Antibody variants against a Drosophila TNase-like domain

The target is the TNase-like domain of Staphylococcal nuclease domain-containing protein 1 from Drosophila melanogaster.

Target sequence: LRTEAIVEFVASGSRLRIFVPKDSCLVTFLLAGISCPRSSRPALNGVPAQEGEPFGDEALTFTRERVLQRDVSVHIDTTDKAGSSVIGWLWTDSGANLSVALVEEGLAEVHFSAEKSEYYRQLKIAEDRAKAAKKNIWTN

Starting antibody Fv, numbered sequentially along each chain: VH: QVQLVQSGAEVKKPGASVKVSCKAFGYTFTEYYMHWVRQAPGQGLEWVGWIFPELGTTNYAQKFQGRVTMTRDTSISTAYMELSRLRSDDTAVYYCARLHHRYGGEEIWGQGTMVTVSS VL: DIQMTQSPSSVSASVGDRVTIACRASESSDDRFNWYQQRPGKAPQLLIYAISNLASGVPSRFSGSGSGTDFTLTINSLQPEDFATYYCQQFYKSGMTFGGGTKLEIK

A model of the two together, with the target as the first chain:
Amino acid sequence: LRTEAIVEFVASGSRLRIFVPKDSCLVTFLLAGISCPRSSRPALNGVPAQEGEPFGDEALTFTRERVLQRDVSVHIDTTDKAGSSVIGWLWTDSGANLSVALVEEGLAEVHFSAEKSEYYRQLKIAEDRAKAAKKNIWTN
Amino acid sequence: QVQLVQSGAEVKKPGASVKVSCKAFGYTFTEYYMHWVRQAPGQGLEWVGWIFPELGTTNYAQKFQGRVTMTRDTSISTAYMELSRLRSDDTAVYYCARLHHRYGGEEIWGQGTMVTVSS
Amino acid sequence: DIQMTQSPSSVSASVGDRVTIACRASESSDDRFNWYQQRPGKAPQLLIYAISNLASGVPSRFSGSGSGTDFTLTINSLQPEDFATYYCQQFYKSGMTFGGGTKLEIK
Repeated sequence: LRTEAIVEFVASGSRLRIFVPKDSCLVTFLLAGISCPRSSRPALNGVPAQEGEPFGDEALTFTRERVLQRDVSVHIDTTDKAGSSVIGWLWTDSGANLSVALVEEGLAEVHFSAEKSEYYRQLKIAEDRAKAAKKNIWTN
Repeated sequence: QVQLVQSGAEVKKPGASVKVSCKAFGYTFTEYYMHWVRQAPGQGLEWVGWIFPELGTTNYAQKFQGRVTMTRDTSISTAYMELSRLRSDDTAVYYCARLHHRYGGEEIWGQGTMVTVSS
Repeated sequence: DIQMTQSPSSVSASVGDRVTIACRASESSDDRFNWYQQRPGKAPQLLIYAISNLASGVPSRFSGSGSGTDFTLTINSLQPEDFATYYCQQFYKSGMTFGGGTKLEIK
């Protein structure tokens, strides 16, 4: 069951903050089924600044350009008990599955947790295409 | 630097429970799955399950379903594995591990916690 | 459940030998197939990931190959530090399974 949401902030290629009007809530949204490189992090609370992983900032830009402050559709698979963080699937306003789009561009790889999902085949096909084209994380 | 530090060895009687802790240092604990793997003396590796600390969600190997509980405390970057109704064949070293990802850095294993179950 | 059968269960070999270890899975699970090395008294270490990619710091004498349900780890020109137990591993139903292990002993 998909519901409408608005993306208010993009923290990395796979980590977003969304507003779900139906529930009048703002949640941290993690894209299911993929492992995305981490973007850069500032120094905070005694933890030094961390340089992002290769292609992490590219993945962030890819996601931000497609979803930031846009109406999207989401399907939430999993939520924490407090309801502040969720894992799920997101479709852009053009109907693209964002997890699949990131994998197709070589900006994420399929995560082992995707094996049970209905999108696993689609993700693996996208990953194979990205590998064959040597895109981004598959360049070497 | 980046490391996983586990609680100390335990000796238990059959029927008891044990809770092993695994504290993460040097990385953002909530962003990575934490796996538990055990190894009986002289035997092979056996996956017990995983926890995703951000949400506290878990997946357990069928063999341990109903006897294992994995939890975490994100405020102290610590994962826990509790195994109940212990039997002598639960005697093993229990490891926590953050698995390798192509771009996410090296795979990190804890030092292991020996759990001995004897009557 | 998926079954991972390693063969042989143990092998004796001399320094300089070529050693081949096989692993057969009861079901195919894409290319999410790995090999681990475990030295006595130590935690396991990732050796090869995604069938044929060497983990960081692993010498080029190690190689992995295979497809479908049949996979092979090869050590060319065995060295004394390669005395260890080797495990295949793959992901299945959002979890994982290890093979039974192959103990490599120096003759």

All complexes here are computed models, and the binding outcomes drawn from them are predictions, not measurements.

The first variant is light Asp31→Thr/Phe91→Tyr/Tyr92→Lys. In the starting design, our initial reference, light Asp31 forms salt bridges with target Lys124 and Lys131, though it lies near the like-charged Glu127. Light Phe91 rests against target Phe112, and light Tyr92 grazes target Glu115. Predicted affinity goes down. The model cannot place this antibody reliably, so there are no new contacts to read. Removing the carboxylate beside two lysines is a plausible cost, but the three changes cannot be separated.

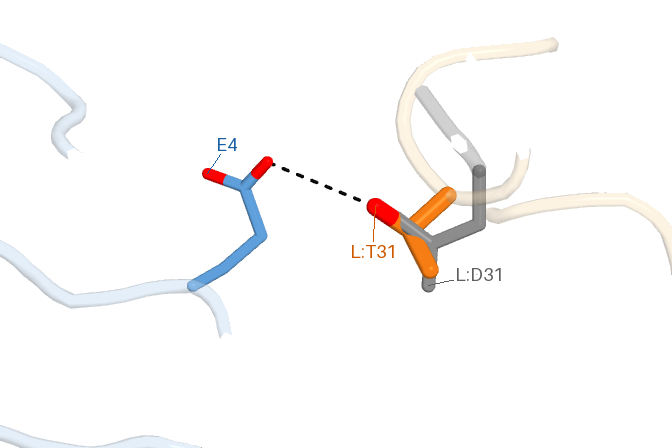
Light Asp31→Thr near target Glu4, with the old binder laid onto the new pose, the old side chain gray, the new one orange and the target blue. Dashes in these pictures mark polar contacts in a single prediction; only those that persist from model to model count as bonds in the text.

Next is heavy Tyr103→Ile with light Lys93→Leu/Ser94→Ile. Heavy Tyr103, in CDR-H3, hydrogen-bonds to target Ser35 and Cys36 and lies against Pro37, Glu109 and Ile137. In CDR-L3, the light Lys93 backbone bonds to target Glu115 and Lys116, and light Ser94 to the target Ser113 backbone. Against the reference, the predicted outcome is a loss. No dependable pose emerges. Aliphatic side chains cannot replace the hydrogen bonds of the two hydroxyls, which may contribute.

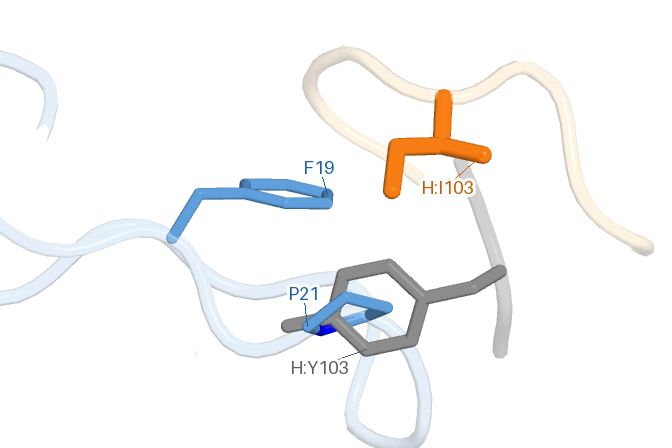
Heavy Tyr103→Ile with target Phe19 and Pro21, the old binder overlaid on the new pose.

Heavy Glu107→Asp shortens a CDR-H3 side chain that has no stable contact with the target. This variant is predicted to be a far stronger binder, and it becomes the reference. The aspartate makes no stable contact either. Target Trp138 now meets heavy Tyr103 instead of heavy Arg102, and light Ser94 eases off target Lys116. These small shifts do not explain so large a gain, though an effect on loop conformation is possible.

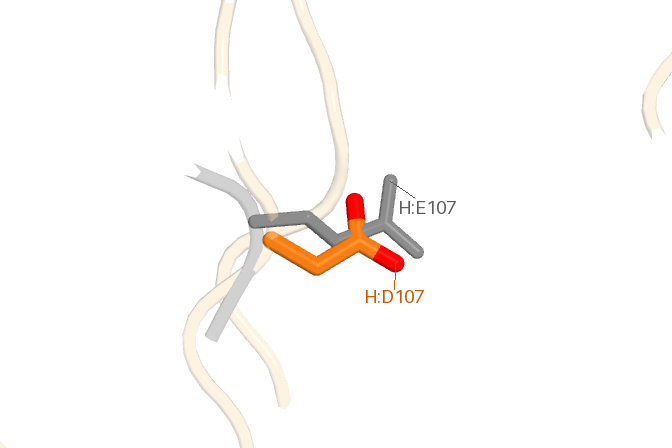
Heavy Glu107→Asp, with no target residue near enough to draw.

Heavy Thr28→His/Glu54→Tyr/Tyr103→Trp involves all three heavy loops. Heavy Thr28 hydrogen-bonds to target Gln50, heavy Glu54 pairs with target Arg15 and touches Leu30 and Ser85, and heavy Tyr103 lies against target Glu109 and Trp138. The predicted call is essentially no effect on binding, so the reference stays. In a shifted pose, heavy His28 meets target Arg41 and Val47, heavy Tyr54 bonds to the target backbone at Thr28, Leu30 and Val86, and heavy Trp103 covers target Ser35 through Pro37. The added contacts may simply offset the lost salt bridge.

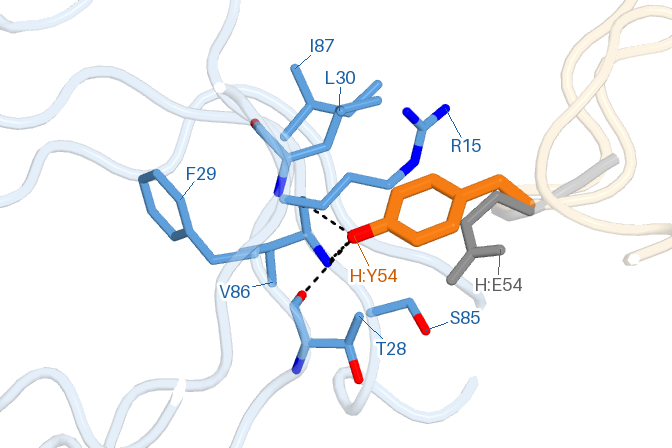
Heavy Glu54→Tyr among target Arg15, Thr28, Leu30, Ser85, Val86 and Ile87.

Heavy His101→Asn/Gly104→Asn comes together with light Arg32→Phe/Ser94→Glu. Light Arg32 rests on target Phe112, pairs with Glu115 and hydrogen-bonds to Tyr120. Heavy His101 and light Ser94 only brush the target, and heavy Gly104 has no lasting contact. Predicted affinity falls. Light Phe32 lies against target His111, Phe112 and Glu115, light Glu94 pairs with target Lys116, and heavy Asn101 bonds to target Glu53. However, heavy Tyr33 and Trp50 both come away from target Phe112, and that loss of aromatic packing may outweigh the additions.

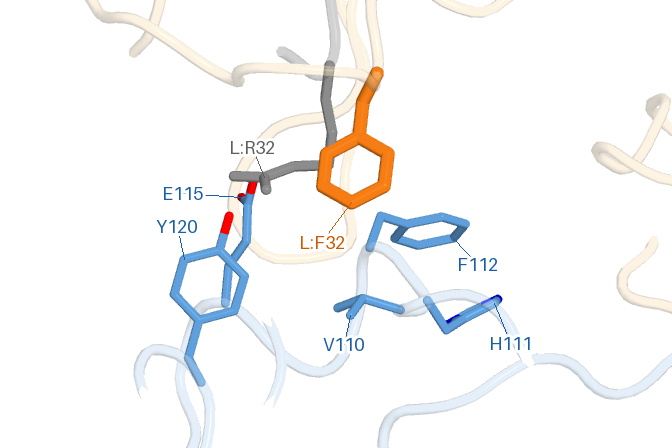
Light Arg32→Phe beside target Val110, His111, Phe112, Glu115 and Tyr120.

The following variant combines heavy Tyr27→Met/Trp50→Val with light Lys93→Asp/Ser94→Lys. Heavy Trp50 sits against target Phe112 and the light Lys93 backbone bonds to target Glu115, while the other two make only glancing contact. Compared with the reference, the computed outcome is a large loss. The pose is unreliable, but valine would be expected to cover much less of target Phe112 than an indole, and light Lys94 could be repelled by target Lys116.

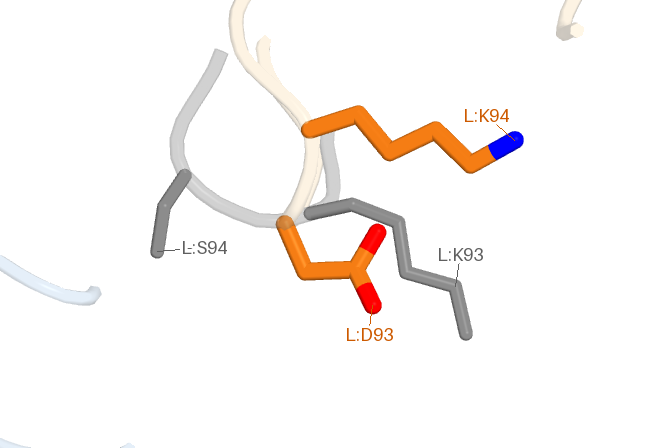
Light Lys93→Asp/Ser94→Lys, the old binder overlaid on the new pose, with no target residue near enough to draw.

Now take heavy His100→Asn/Gly104→Asn with light Arg32→Phe/Ser94→Glu. Neither heavy residue holds a target contact, light Arg32 engages target Phe112, Glu115 and Tyr120, and light Ser94 skims the surface around target Lys116. This variant is modelled as a stronger binder and becomes the reference. Light Phe32 settles against target His111, Phe112 and Tyr120, a natural setting for an aromatic ring, and light Glu94 forms a salt bridge with target Lys116. Neither asparagine gains a stable contact. The earlier variant with these light changes differs only in having asparagine at heavy 101 instead of 100, so their value seems to depend on CDR-H3. This time the heavy aromatics keep their hold on target Phe112.

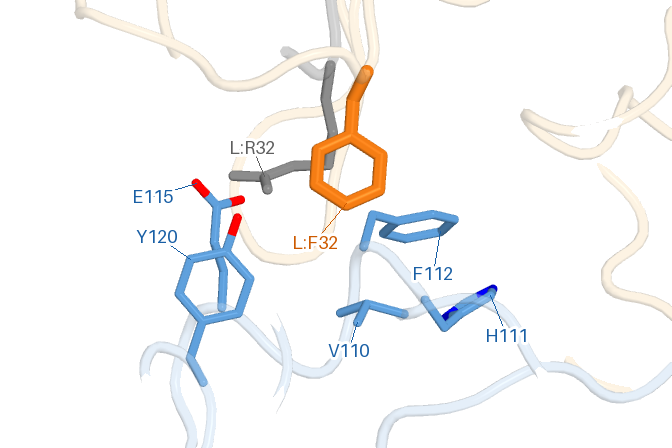
Light Arg32→Phe with target Val110, His111, Phe112, Glu115 and Tyr120.

Heavy Tyr103→Leu is paired with light Asp31→Ser/Lys93→Phe/Glu94→Val. Heavy Tyr103 contacts target Glu109, Ile137 and Trp138, light Lys93 contacts target Glu115, and the two light acids pair with target Lys124, Lys131 and Lys116. The predicted call is sharply reduced binding. The model finds no convincing pose. Removing both acids that face these lysines is a likely contributor, although no single change is isolated.

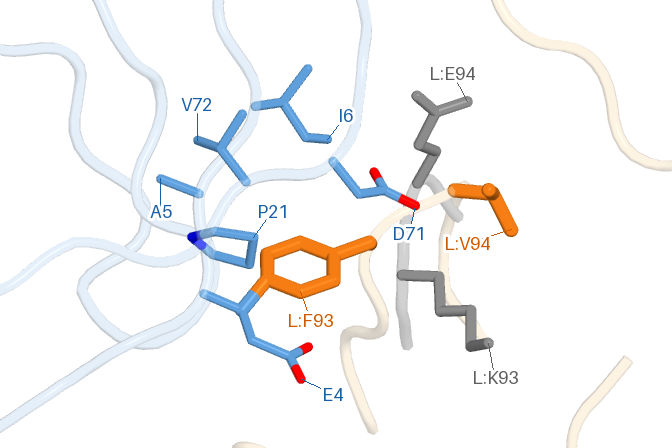
Light Lys93→Phe/Glu94→Val near target Glu4, Ile6, Pro21 and Asp71, the old binder overlaid on the new pose.

In heavy Thr28→Trp/Glu54→Tyr with light Asp30→Leu, the old threonine grazes target Arg38, Arg41 and Gln50. Heavy Glu54 pairs with target Arg15, and light Asp30 bonds to target Tyr120 and touches Lys124. Predicted affinity drops steeply. Yet heavy Trp28 packs against the three residues the threonine grazed, heavy Tyr54 bonds extensively to target backbone, and light Leu30 reaches target Tyr120 through its own backbone. The salt bridge to target Arg15 is gone, as are hydrogen bonds from heavy Tyr32 to target Arg38 and heavy His101 to target Glu109. Since heavy Tyr54 also appears in a neutral variant, the other changes or the combination may be responsible.

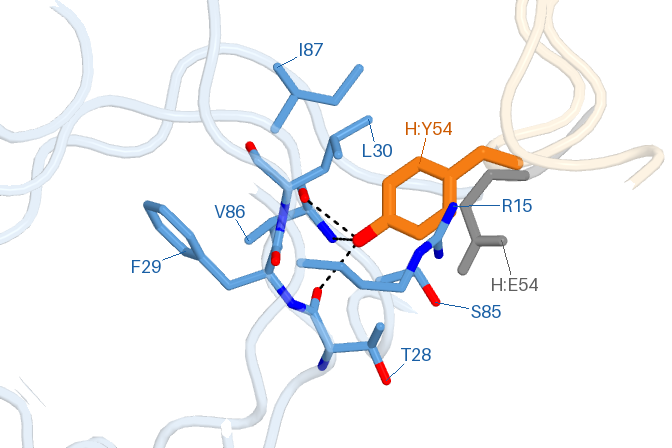
Heavy Glu54→Tyr with target Arg15, Thr28 through Leu30, and Ser85 through Ile87.

Heavy His101→Asn is then made alone. In the current reference, this histidine hydrogen-bonds to target Ser35 and Glu109. The predicted outcome is a wash, and the change is not kept. The asparagine bonds to target His111 instead, heavy Leu99 reaches target Phe112, and heavy Arg102 pairs with target Glu53, while heavy Glu54 gives up contacts with target Leu30 and Ser85. It looks like an even trade.

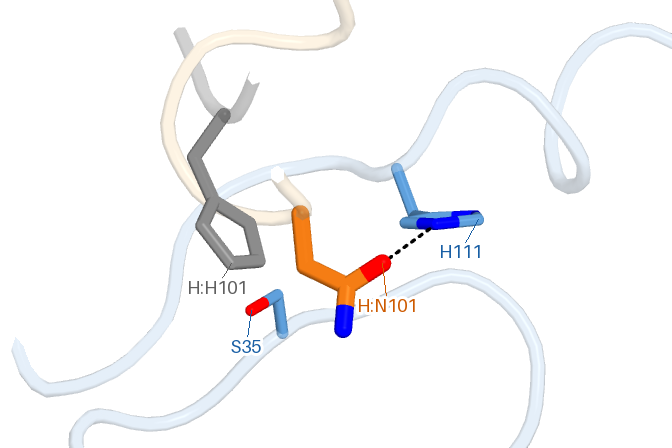
Heavy His101→Asn with target Ser35 and His111, the old binder overlaid on the new pose.

Heavy His101→Asn/Gly105→Ala with light Asp30→Gly alters that same histidine, a glycine without stable target contact, and the aspartate touching target Tyr120 and Lys124. The variant is predicted to be a slightly stronger binder and becomes the reference. Heavy Asn101 again bonds to target His111, and heavy Leu99 lies against both target His111 and Phe112. Heavy Ala105 has no lasting contact, and light Gly30 only skims target Tyr120. As the asparagine alone is neutral, the small gain probably involves one or both of the other changes, perhaps through loop shape.

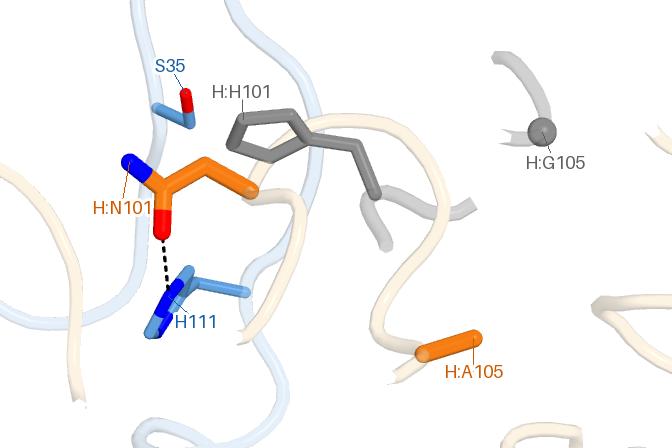
Heavy His101→Asn/Gly105→Ala with target Ser35 and His111, the old binder overlaid on the new pose.

Light Lys93→Leu replaces a residue that bonds to target Glu115 through its backbone. The predicted call is reduced binding. The leucine keeps that bond and adds contact with target Lys116, but across the interface heavy Glu31 and Tyr32 let go of target Arg38. The lysine may help through its charge near target Glu115 or by supporting the overall pose; the local contacts do not settle it.

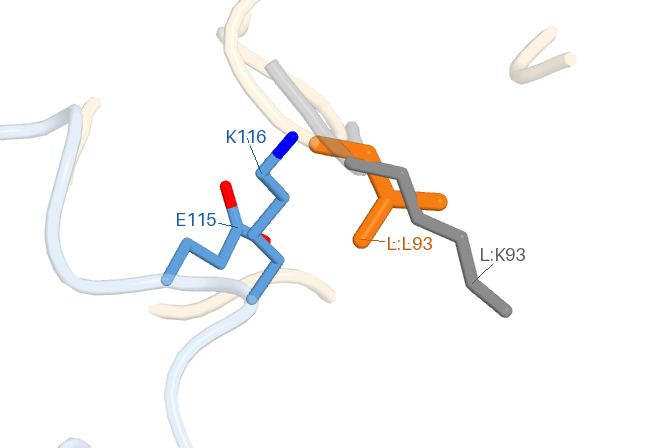
Light Lys93→Leu beside target Glu115 and Lys116.

Another variant joins heavy Thr57→Asp/Leu99→Asp to light Phe32→Trp/Phe91→Pro. Heavy Thr57 touches target Thr78, and the other three all lie against target Phe112. Predicted affinity goes far down. There is no trustworthy pose, but a carboxylate would be poorly suited to that hydrophobic cluster, and proline removes an aromatic ring while constraining the CDR-L3 backbone.

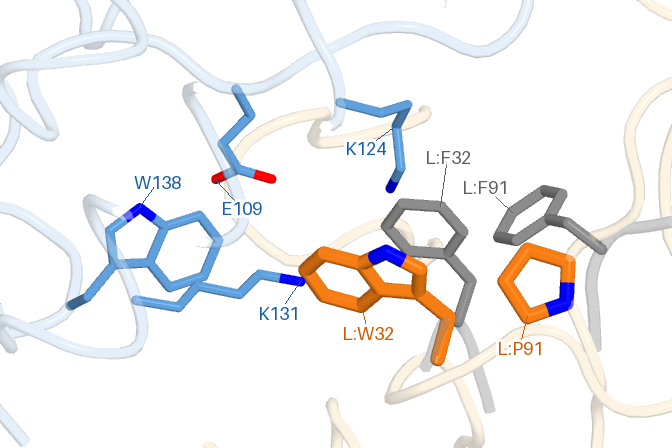
Light Phe32→Trp/Phe91→Pro with target Glu109, Lys124, Lys131 and Trp138, the old binder overlaid on the new pose.

Heavy Asn100→Phe/Arg102→Met is combined with light Glu94→Leu. Heavy Asn100 has no stable contact, while heavy Arg102 pairs with target Glu109 and light Glu94 with target Lys116. Relative to the reference, the computed outcome is a large loss. The placement is too uncertain to interpret, though exchanging two salt-bridging side chains for nonpolar ones is a reasonable suspect.

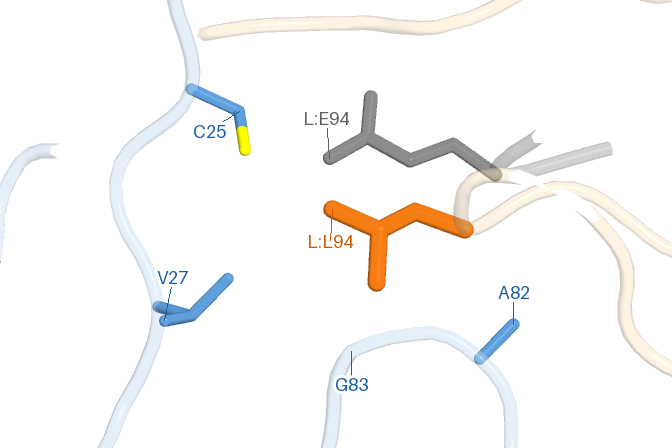
Light Glu94→Leu with target Cys25, Val27, Ala82 and Gly83, the old binder overlaid on the new pose.

In light Phe32→Trp/Glu94→Leu/Gly95→Val, the phenylalanine starts against target His111, Phe112 and Tyr120, the glutamate pairs with target Lys116, and the glycine has no lasting contact. This variant is expected to be a weaker binder than the reference. Light Trp32 keeps the aromatic contacts and adds target Val110, light Leu94 touches target Phe112, Ser113 and Lys116, and light Val95 gains nothing stable. The extra packing may not repay the lost salt bridge, and replacing the glycine could also strain the loop.

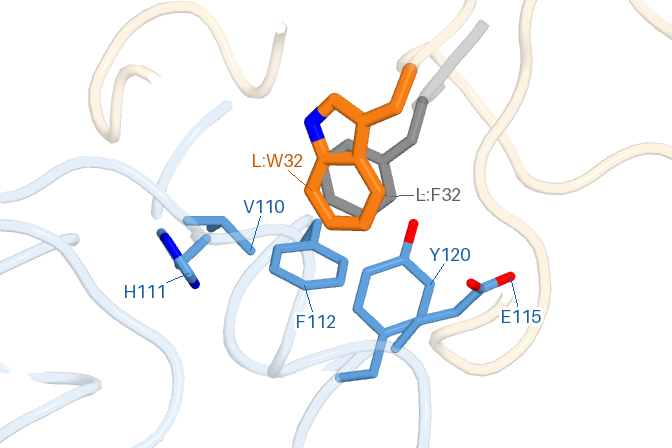
Light Phe32→Trp among target Val110, His111, Phe112, Glu115 and Tyr120.

The best design overall carries heavy His100→Asn/His101→Asn/Gly104→Asn/Gly105→Ala/Glu107→Asp and light Asp30→Gly/Arg32→Phe/Ser94→Glu. It is predicted to bind far better than the starting antibody, with a confidently modelled interface.

Final sequence: VH: QVQLVQSGAEVKKPGASVKVSCKAFGYTFTEYYMHWVRQAPGQGLEWVGWIFPELGTTNYAQKFQGRVTMTRDTSISTAYMELSRLRSDDTAVYYCARLNNRYNAEDIWGQGTMVTVSS VL: DIQMTQSPSSVSASVGDRVTIACRASESSGDFFNWYQQRPGKAPQLLIYAISNLASGVPSRFSGSGSGTDFTLTINSLQPEDFATYYCQQFYKEGMTFGGGTKLEIK

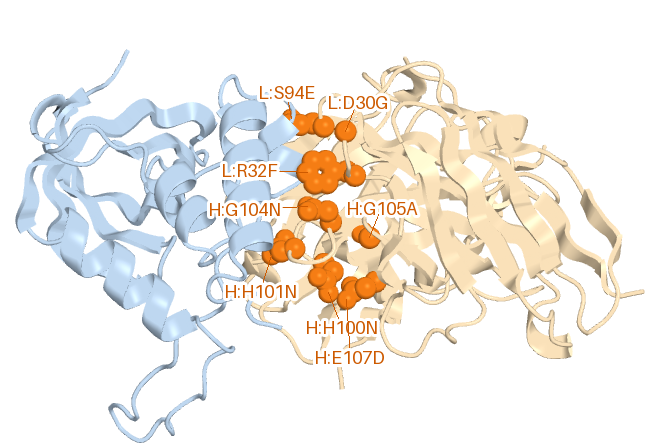
The whole final complex, with the target pale blue, the binder pale orange and side chains that differ from the start as orange spheres.

The predictions favor a binder that surrounds target His111 and Phe112 with aromatic and nonpolar side chains, here heavy Tyr33 and Leu99 and light Phe32 and Phe91, with hydrogen bonds from heavy Asn101 and Asn104 alongside. Heavy Phe52 and Leu55 cover a second patch around target Ile87. Around these patches, the favored design matches charges: heavy Glu31 with target Arg38 and Arg41, heavy Glu54 with target Arg15, heavy Arg102 with target Glu109, light Asp31 with target Lys124, and light Glu94 with target Lys116.

Single changes support aspartate over glutamate at heavy 107 and lysine over leucine at light 93; the other preferences are inferred from contacts and grouped changes. The predictions argue against putting charge or proline into the cluster around target Phe112, against aliphatic replacements for heavy Tyr103, and against trading salt bridges for hydrophobic bulk, even when the larger side chain touches more of the target.